The target is an HPt domain-containing protein from Eubacteriales.

Target sequence: MQRTDRAAFGISDFYEAVGGDLDEVIDRLEDLDMVKENLLDFSEDTAYAELTENLRKNDSKDAFRAAHTLKGICYTFGIGRLGDSAAAICEELRRGAFPTGEMTERLTKEYDLVIRAIGRLRDGR

Starting nanobody, numbered sequentially along the chain: QVQLVESGGGLVQPGRSLRLSCAASGYTVRRGRTAWYRQAPGKQRELVASILLGVFIDYADSVKGRFTISRDNGKNTVYLQMNSLKPEDTAVYYCNVGFSTYWGQGTQVTVSS

Predicted starting complex, target first:
Amino acid sequence: MQRTDRAAFGISDFYEAVGGDLDEVIDRLEDLDMVKENLLDFSEDTAYAELTENLRKNDSKDAFRAAHTLKGICYTFGIGRLGDSAAAICEELRRGAFPTGEMTERLTKEYDLVIRAIGRLRDGR
Amino acid sequence: QVQLVESGGGLVQPGRSLRLSCAASGYTVRRGRTAWYRQAPGKQRELVASILLGVFIDYADSVKGRFTISRDNGKNTVYLQMNSLKPEDTAVYYCNVGFSTYWGQGTQVTVSS
């Protein structure tokens, strides 16, 4: 299948790709140009990198901080799947436990999905 | 071009207060994320406080209850009210907008007897 014949990749396609709820985002935030601007900037955010690094170092305090930040950003922009994976890790760390390999694998998969979708949104493809 | 001008730093005694300001141009504060970070000598830069779209406000545990981030959208300015200052708060404080994209030059805060 050739993709050159398809319409441009827009904000609606972004939310479809990441499994988010665009109607909920419109109802809550209203300004979709603002949302798009912030999503493009989100790719520069360090919370994911900080979370993974601090989990590797067994630094539960700084890992919790990073997970909490990532969760809050995701829920603000309606990226509920990535947000849920960060929230699960945040809860494990709050209880004094470290996340399982399955939880961190899920986090990585959801993050990569979002970053790829942001790239397509930036390029319009 | 985005420009960020921090002010309000200084040398103060423990228990005193300071208010940092960050005036932005080329970036609309109400439309994005703004934050304060700090870096003490020999340490990594750390988040102090952030505000995203007026709906998500985040604080480092070490400053909760003592520091308050706020903004004046009409002046396109972000503030950090720092109460009950401790020697551990000594650092260069950096204004940040656009997640990790744009940074100010920093303002020194020194808390010392």

All structures and outcomes described here were computed, and none rests on a binding measurement.

## Candidate 1: CDR1 and CDR2

R30H+L52A+F56M ranked worse than the starting design. In CDR2, L52 had lain against the target's I73, T76 and F77, and alanine reached only I73. Methionine kept none of the contacts F56 had made with the target's H68, T69 and G72, while position 30 in CDR1 touched the target only lightly with either side chain. Lost nonpolar contact was a plausible cause, but the pose also changed, and no single substitution could be blamed.

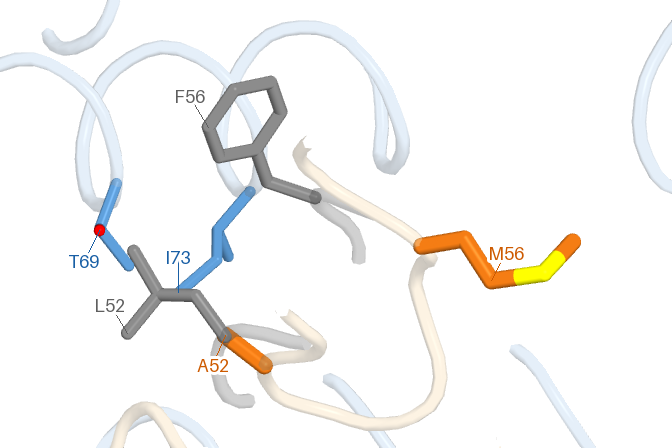
L52A and F56M near target T69 and I73, with the old binder overlaid on the new pose, old side chains in gray, new ones in orange and target residues in blue. Here and below, any dashes link polar atoms that lie close in one sampled model; some don't hold up in repeat predictions, and the text doesn't count them.

## Candidate 2: positions 31, 32 and 56

R31T+G32D+F56W ranked far worse, and the binder could not be placed reliably. The parent's R31 had formed salt bridges with the target's D31 and E37, which threonine cannot do. Aspartate also brought negative charge toward that acidic patch, and tryptophan added bulk beside the target's H68, T69 and G72. Any of these could have contributed.

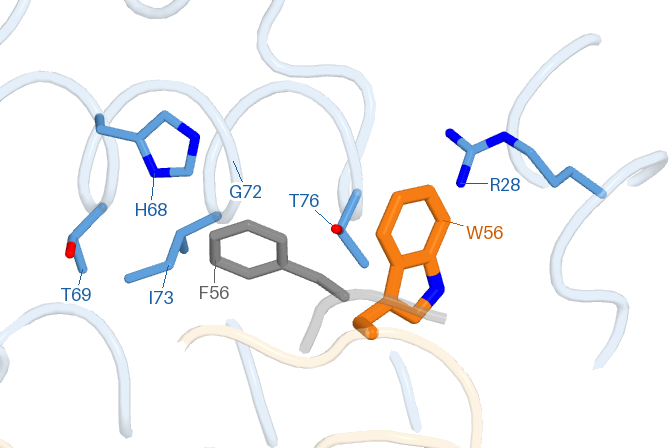
F56W overlaid on the earlier pose, near target H68, T69, G72, I73 and T76.

## Candidate 3: position 58

D58A was predicted to bind far worse, with no dependable pose. This CDR2 aspartate had paired with the target's R65 and hydrogen-bonded to T69. Alanine can do neither, suggesting that these polar links helped anchor the starting design.

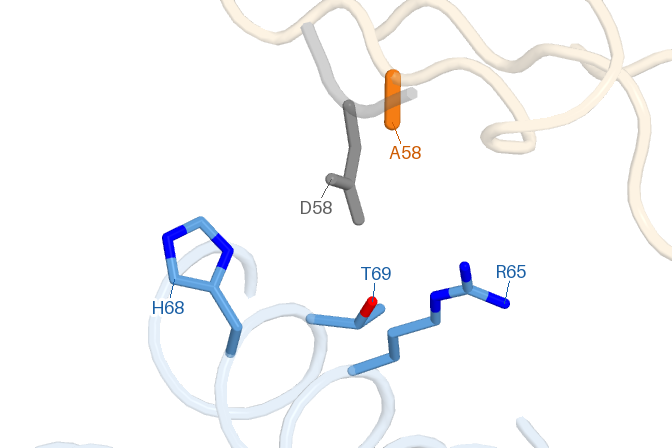
D58A with target R65, H68 and T69.

## Candidate 4: position 33

R33F ranked worse. Both side chains at this CDR1 position only grazed the target's N38, and the binder's F99 even gained contact with N38 and F77. The contacts did not explain the decline, although removing a positive charge near an acidic surface may have mattered.

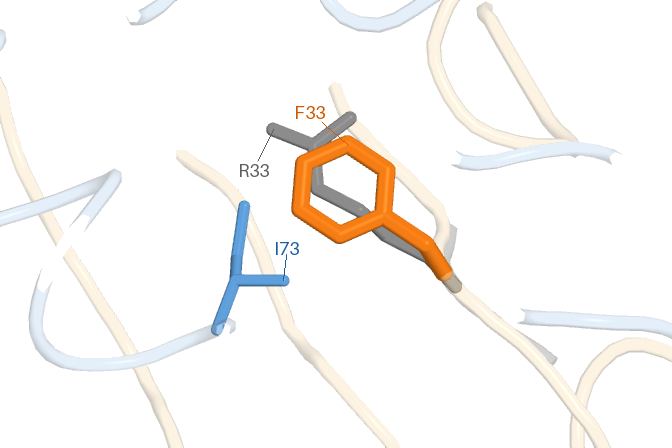
R33F with target I73.

## Candidate 5: position 59

Y59W ranked better and became the parent. The backbone of Y59, in CDR2, had hydrogen-bonded to the target's R65, whereas tryptophan merely brushed H68. Elsewhere, the binder's R33 gained a backbone hydrogen bond to N38 and framework Q44 gained a hydrogen bond to N54. However, R31 lost its salt bridge to the target's D31, and F56 left T69 and G72. Any benefit probably came from a resettling of the interface, since the new ring touched so little.

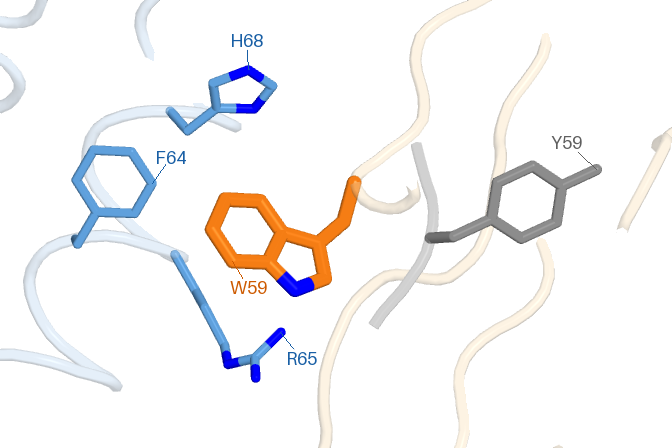
Y59W with target F64, R65 and H68.

## Candidate 6: CDR2 and CDR3

L53M+F56Y+T101K was predicted to bind better still and was carried forward. Methionine retained leucine's contacts with the target's L29, M34, V35 and F77 and also reached N38, as a flexible nonpolar chain might on an uneven surface. In CDR3, T101 had only skimmed the target's E44, and lysine formed a salt bridge with it. Neither ring at 56 held a stable contact, while the binder's R31 gained a salt bridge to D41. M53 and K101 both looked useful, but their shares could not be separated.

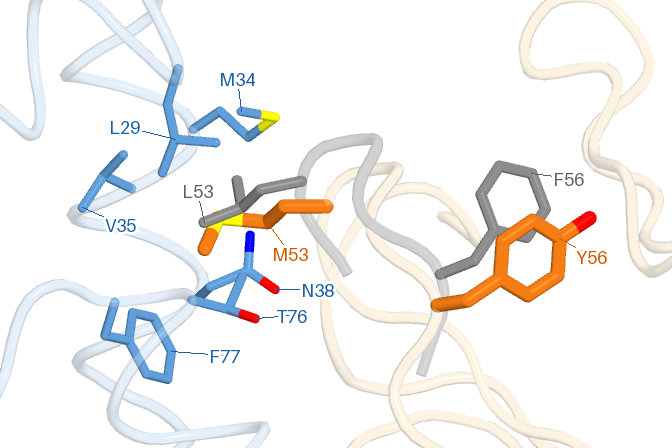
L53M and F56Y with target L29, M34, V35, N38, T76 and F77.

## Candidate 7: positions 30, 34 and 59

R30S+T34I+W59Y ranked better and took over as parent. None of the new side chains touched the target consistently, and serine gave up the salt bridge R30 had made with E37. The binder's R31, however, let go of the target's D41 and recovered its salt bridge to D31, its contact with M34 and its backbone hydrogen bond to N38. The gain may therefore have come from how CDR1 sat. With tyrosine restored at 59, tryptophan was evidently dispensable in this combination.

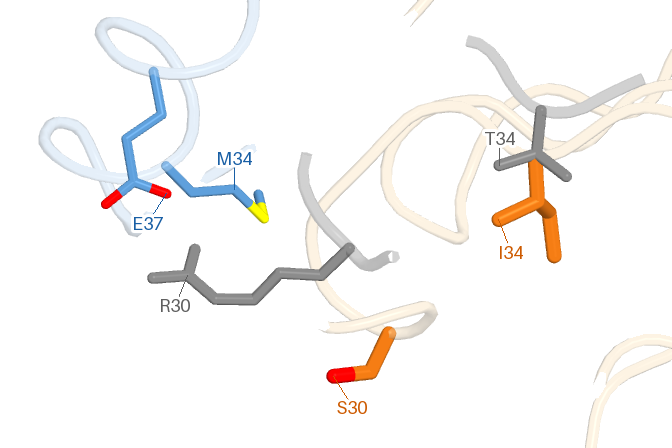
R30S and T34I with target M34 and E37.

## Candidate 8: lysine at 99

F99K ranked far worse, and no reliable complex emerged. In the parent, this CDR3 ring nestled among the target's N38, D41, F42, D45, I73 and F77. The nearby aspartates might seem to invite lysine, but F42, I73 and F77 give the site a hydrophobic lining that probably accommodates a charge poorly.

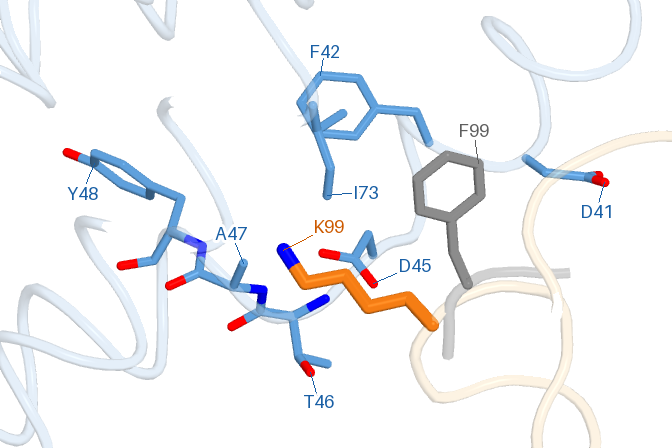
F99K overlaid on the earlier pose, near target D41, F42, D45 and I73.

## Candidate 9: methionine at 99

F99M was also predicted to bind far worse. Methionine still touched the target's D41, F42, D45, I73 and F77, but missed N38, and the binder's neighbouring S100 lost a hydrogen bond to D45. So large a decline with so much contact retained suggested that the site needed the shape and rigidity of a ring as well as nonpolar character.

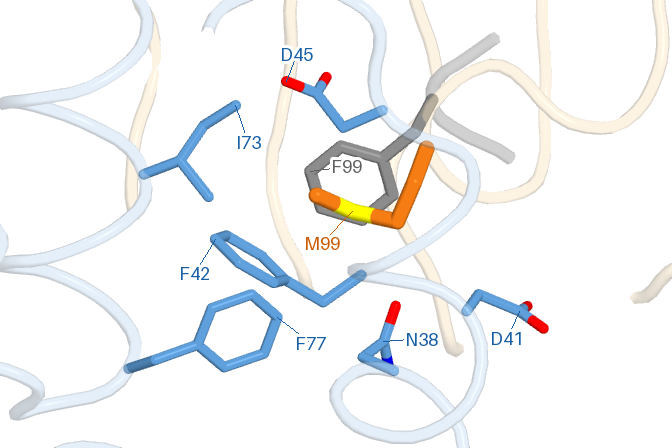
F99M with target N38, D41, F42, D45, I73 and F77.

## Candidate 10: position 100

S100T ranked about the same, so the parent was kept. Serine had hydrogen-bonded to the target's D45 and T46, while threonine rested against D45 and bonded to the backbone of E44. Farther away, the binder's D58 and Y59 regained links to the target's R65, as framework E46 lost its link to R65 and Q44 its bond to D62. These exchanges appeared to balance.

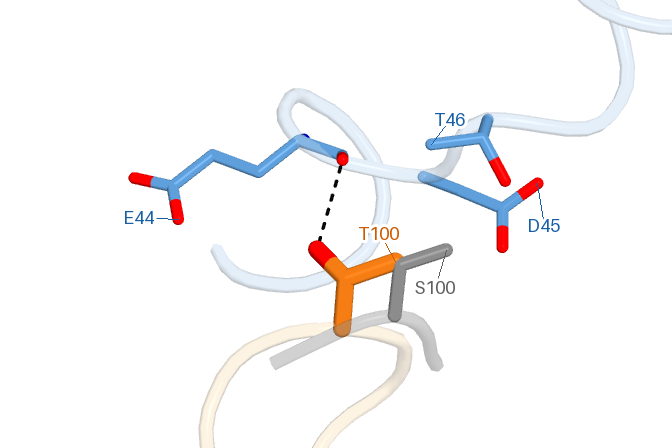
S100T with target E44, D45 and T46.

## Candidate 11: across CDR3

G98D+F99M+K101L ranked far worse and left the binding mode uncertain. F99M had already been costly alone. In addition, aspartate put negative charge where G98 had skirted the target's D41, and leucine removed the salt bridge that K101 made with D41 in this parent. Both were plausible further liabilities.

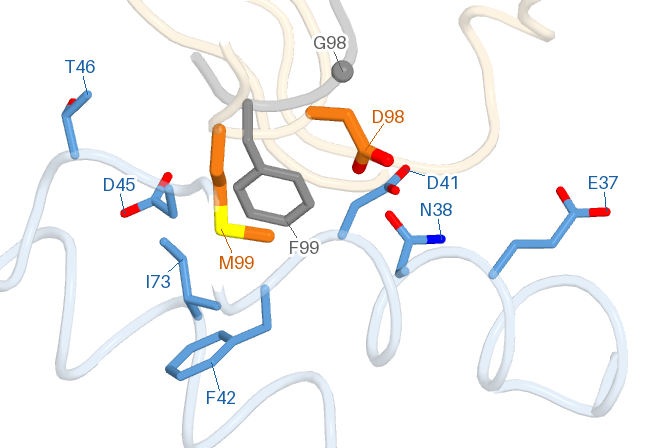
F99M and G98D with target E37, N38, D41, F42, D45 and I73.

## Candidate 12: glutamate at 99

With F99E, predicted binding was far worse and no convincing pose was found. A carboxylate in place of the ring would face both the target's hydrophobic F42, I73 and F77 and the like charges of D41 and D45. Neither sign of charge had suited this site.

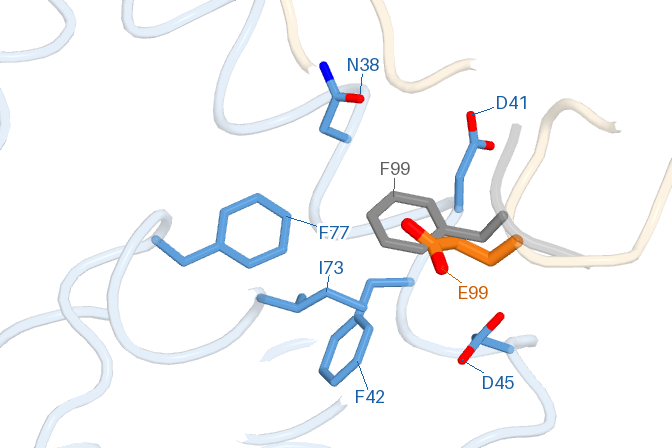
F99E overlaid on the earlier pose, near target D41, F42, D45, I73 and F77.

## Candidate 13: valine at 99

F99V ranked far worse, again without a trustworthy pose. Valine is nonpolar but short and branched, and probably could not fill the space the ring had occupied against the target's F42, I73 and F77.

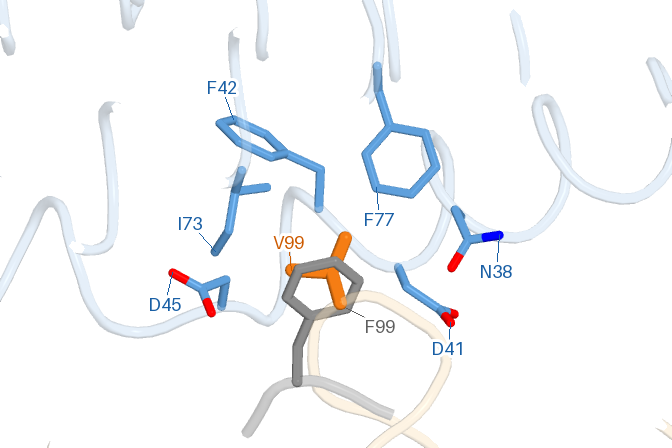
F99V with target N38, D41, F42, D45, I73 and F77.

## Candidate 14: glycine at 101

K101G was predicted to bind worse. Lysine had lain along the target's D41 and paired with its charge, whereas glycine made no lasting contact. The binder's F99 gained a backbone hydrogen bond to D41 but slipped from N38, and S100 lost a hydrogen bond to D45. This single substitution supported a real contribution from the lysine.

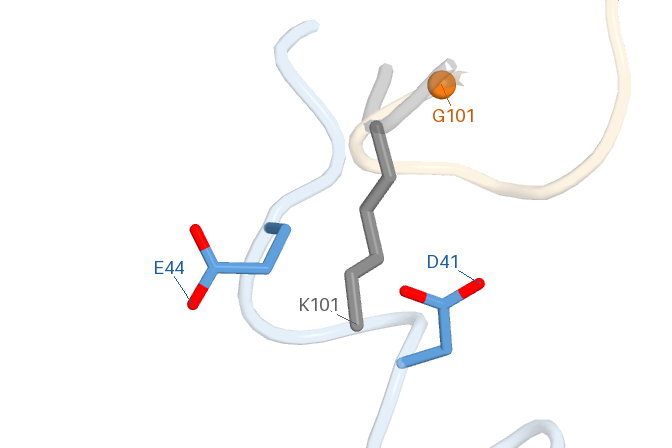
K101G with target D41 and E44.

## Candidate 15: position 32

G32L ranked far worse. Glycine had sat lightly against the target's N38, and leucine added contact with E37. Meanwhile the binder's F99 lost N38, and S100 lost hydrogen bonds to D45 and the T46 backbone, gaining one to the E44 backbone. The extra bulk in CDR1 may have unseated CDR3, or the loop may have needed glycine's backbone freedom.

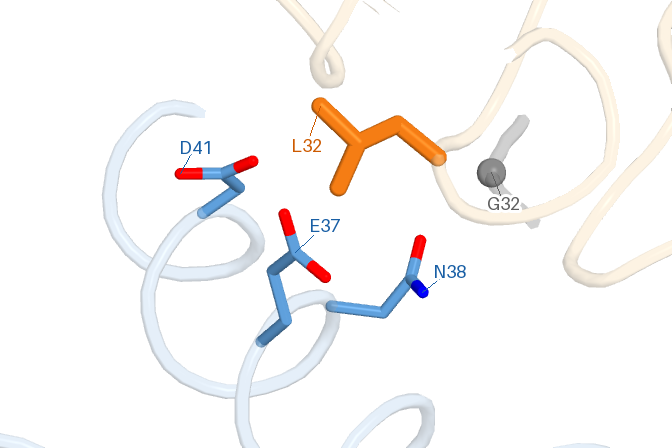
G32L with target E37, N38 and D41.

## Candidate 16: positions 34, 53 and 57

I34T+M53L+I57T ranked worse. Positions 34 and 57 had no persistent target contact before or after. Leucine at 53 kept the target's L29, M34 and F77 but fell short of V35 and N38. The binder's V55 also lost L29, Y56 lost T76, and E46 lost its salt bridge to R65. This fitted a preference for methionine at 53, though the threonines could have altered the loops' support.

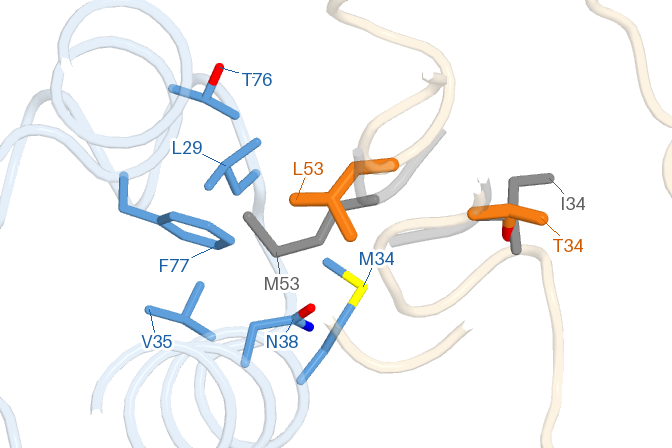
M53L and I34T with target L29, M34, V35, N38, T76 and F77.

## Candidate 17: charged positions

R31D+D58A+K101R was predicted to bind far worse. Aspartate at binder position 31 kept the backbone hydrogen bond to N38 but lost M34 and the salt bridges to the target's D31 and E37. Arginine at 101 preserved the pairing with D41. Charge reversal at 31 was the most visible suspect. D58 only brushed the target's H68 in this parent, but its removal had been damaging earlier and could not be discounted.

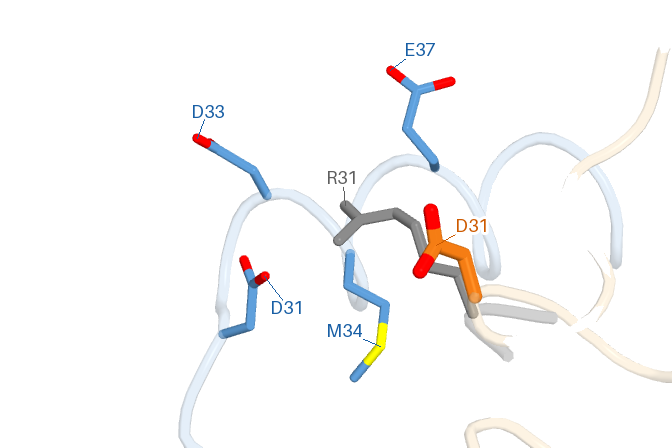
Binder R31D with target D31, D33, M34 and E37.

## Candidate 18: tryptophan at 101

K101W ranked worse. Tryptophan leaned on the target's D41 and E44 and hydrogen-bonded to the D41 backbone, but the salt bridge was gone, and the binder's S100 lost hydrogen bonds to D45 and T46. Taken with the glycine result, this suggested that positive charge served the position better than added surface.

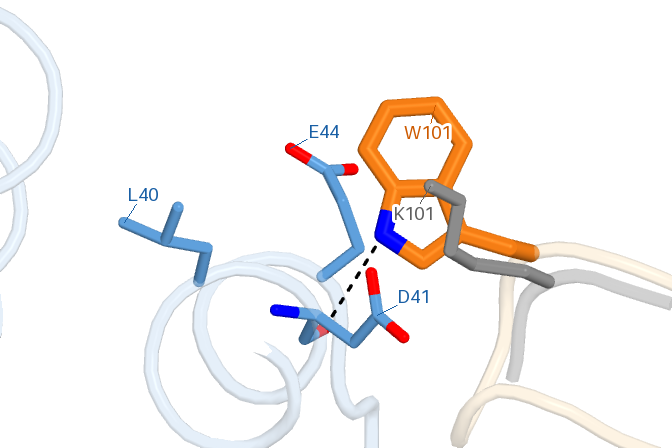
K101W with target L40, D41 and E44.

## Candidate 19: CDR1 and CDR3

Y27F+G32E+F99L ranked far worse, with no well-defined placement on the target. Y27 had made only glancing contact with the target's N38 and D41. Glutamate at 32 added bulk and negative charge near that acidic surface, and leucine removed the ring at 99. Earlier results made the latter two the likelier causes, though neither was isolated here.

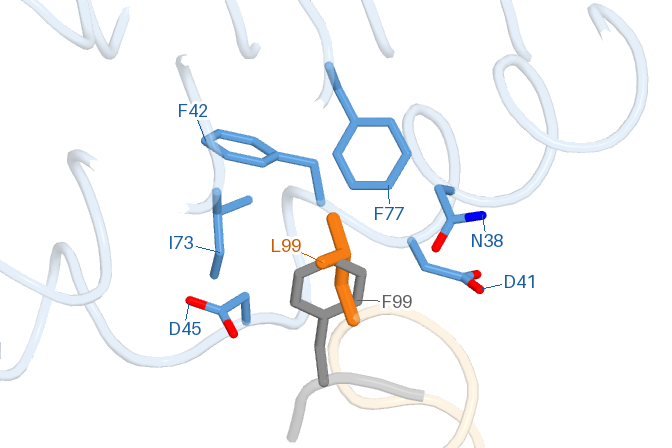
F99L with target N38, D41, F42, D45, I73 and F77.

## The resulting design

The best design was candidate 7, which carried R30S+T34I+L53M+F56Y+T101K relative to the start. It ranked far better than the starting nanobody, and its interface was predicted with confidence.

Final sequence: QVQLVESGGGLVQPGRSLRLSCAASGYTVSRGRIAWYRQAPGKQRELVASILMGVYIDYADSVKGRFTISRDNGKNTVYLQMNSLKPEDTAVYYCNVGFSKYWGQGTQVTVSS

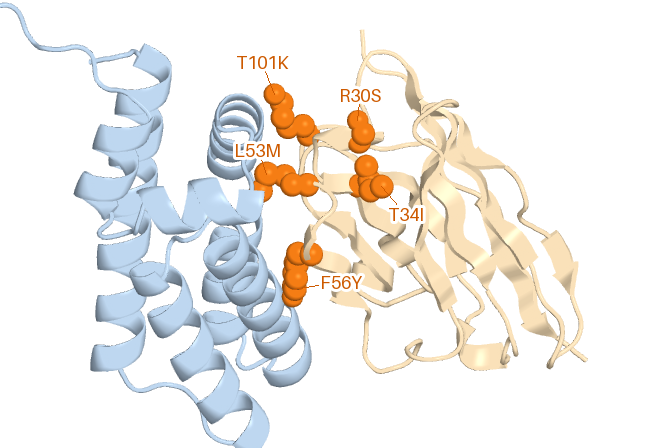
The whole final complex, with the target in pale blue, the binder in pale orange and side chains that differ from the start as orange spheres.

## What the predictions favor

The predictions favored a hydrophobic center bordered by complementary charges. The clearest preference was for the binder's F99 against the target's F42, I73 and F77, where every replacement tried, charged or aliphatic, ranked far worse. In CDR2, L52 covered the target's I73 and T76, M53 spanned L29, M34, V35 and F77, V55 met L29, and Y56 lay against G72 and T76. Sizeable nonpolar or aromatic side chains seemed to suit this surface, although these positions were never varied singly.

At the acidic rim, the models favored positive side chains: the binder's R31 facing the target's D31 and E37, and K101 facing D41. Position 100 accepted either serine or threonine, each able to hydrogen-bond nearby. The target's basic R65 drew acidic partners, initially the binder's D58 and finally framework E46, while framework Q44 hydrogen-bonded to the target's N54, D59 and D62.

The predictions argued against removing the ring at 99, enlarging G32, losing the positive charge at 101 or bringing negative charge toward the acidic rim. They also counselled keeping D58 and R33, whose replacement was costly in the starting design.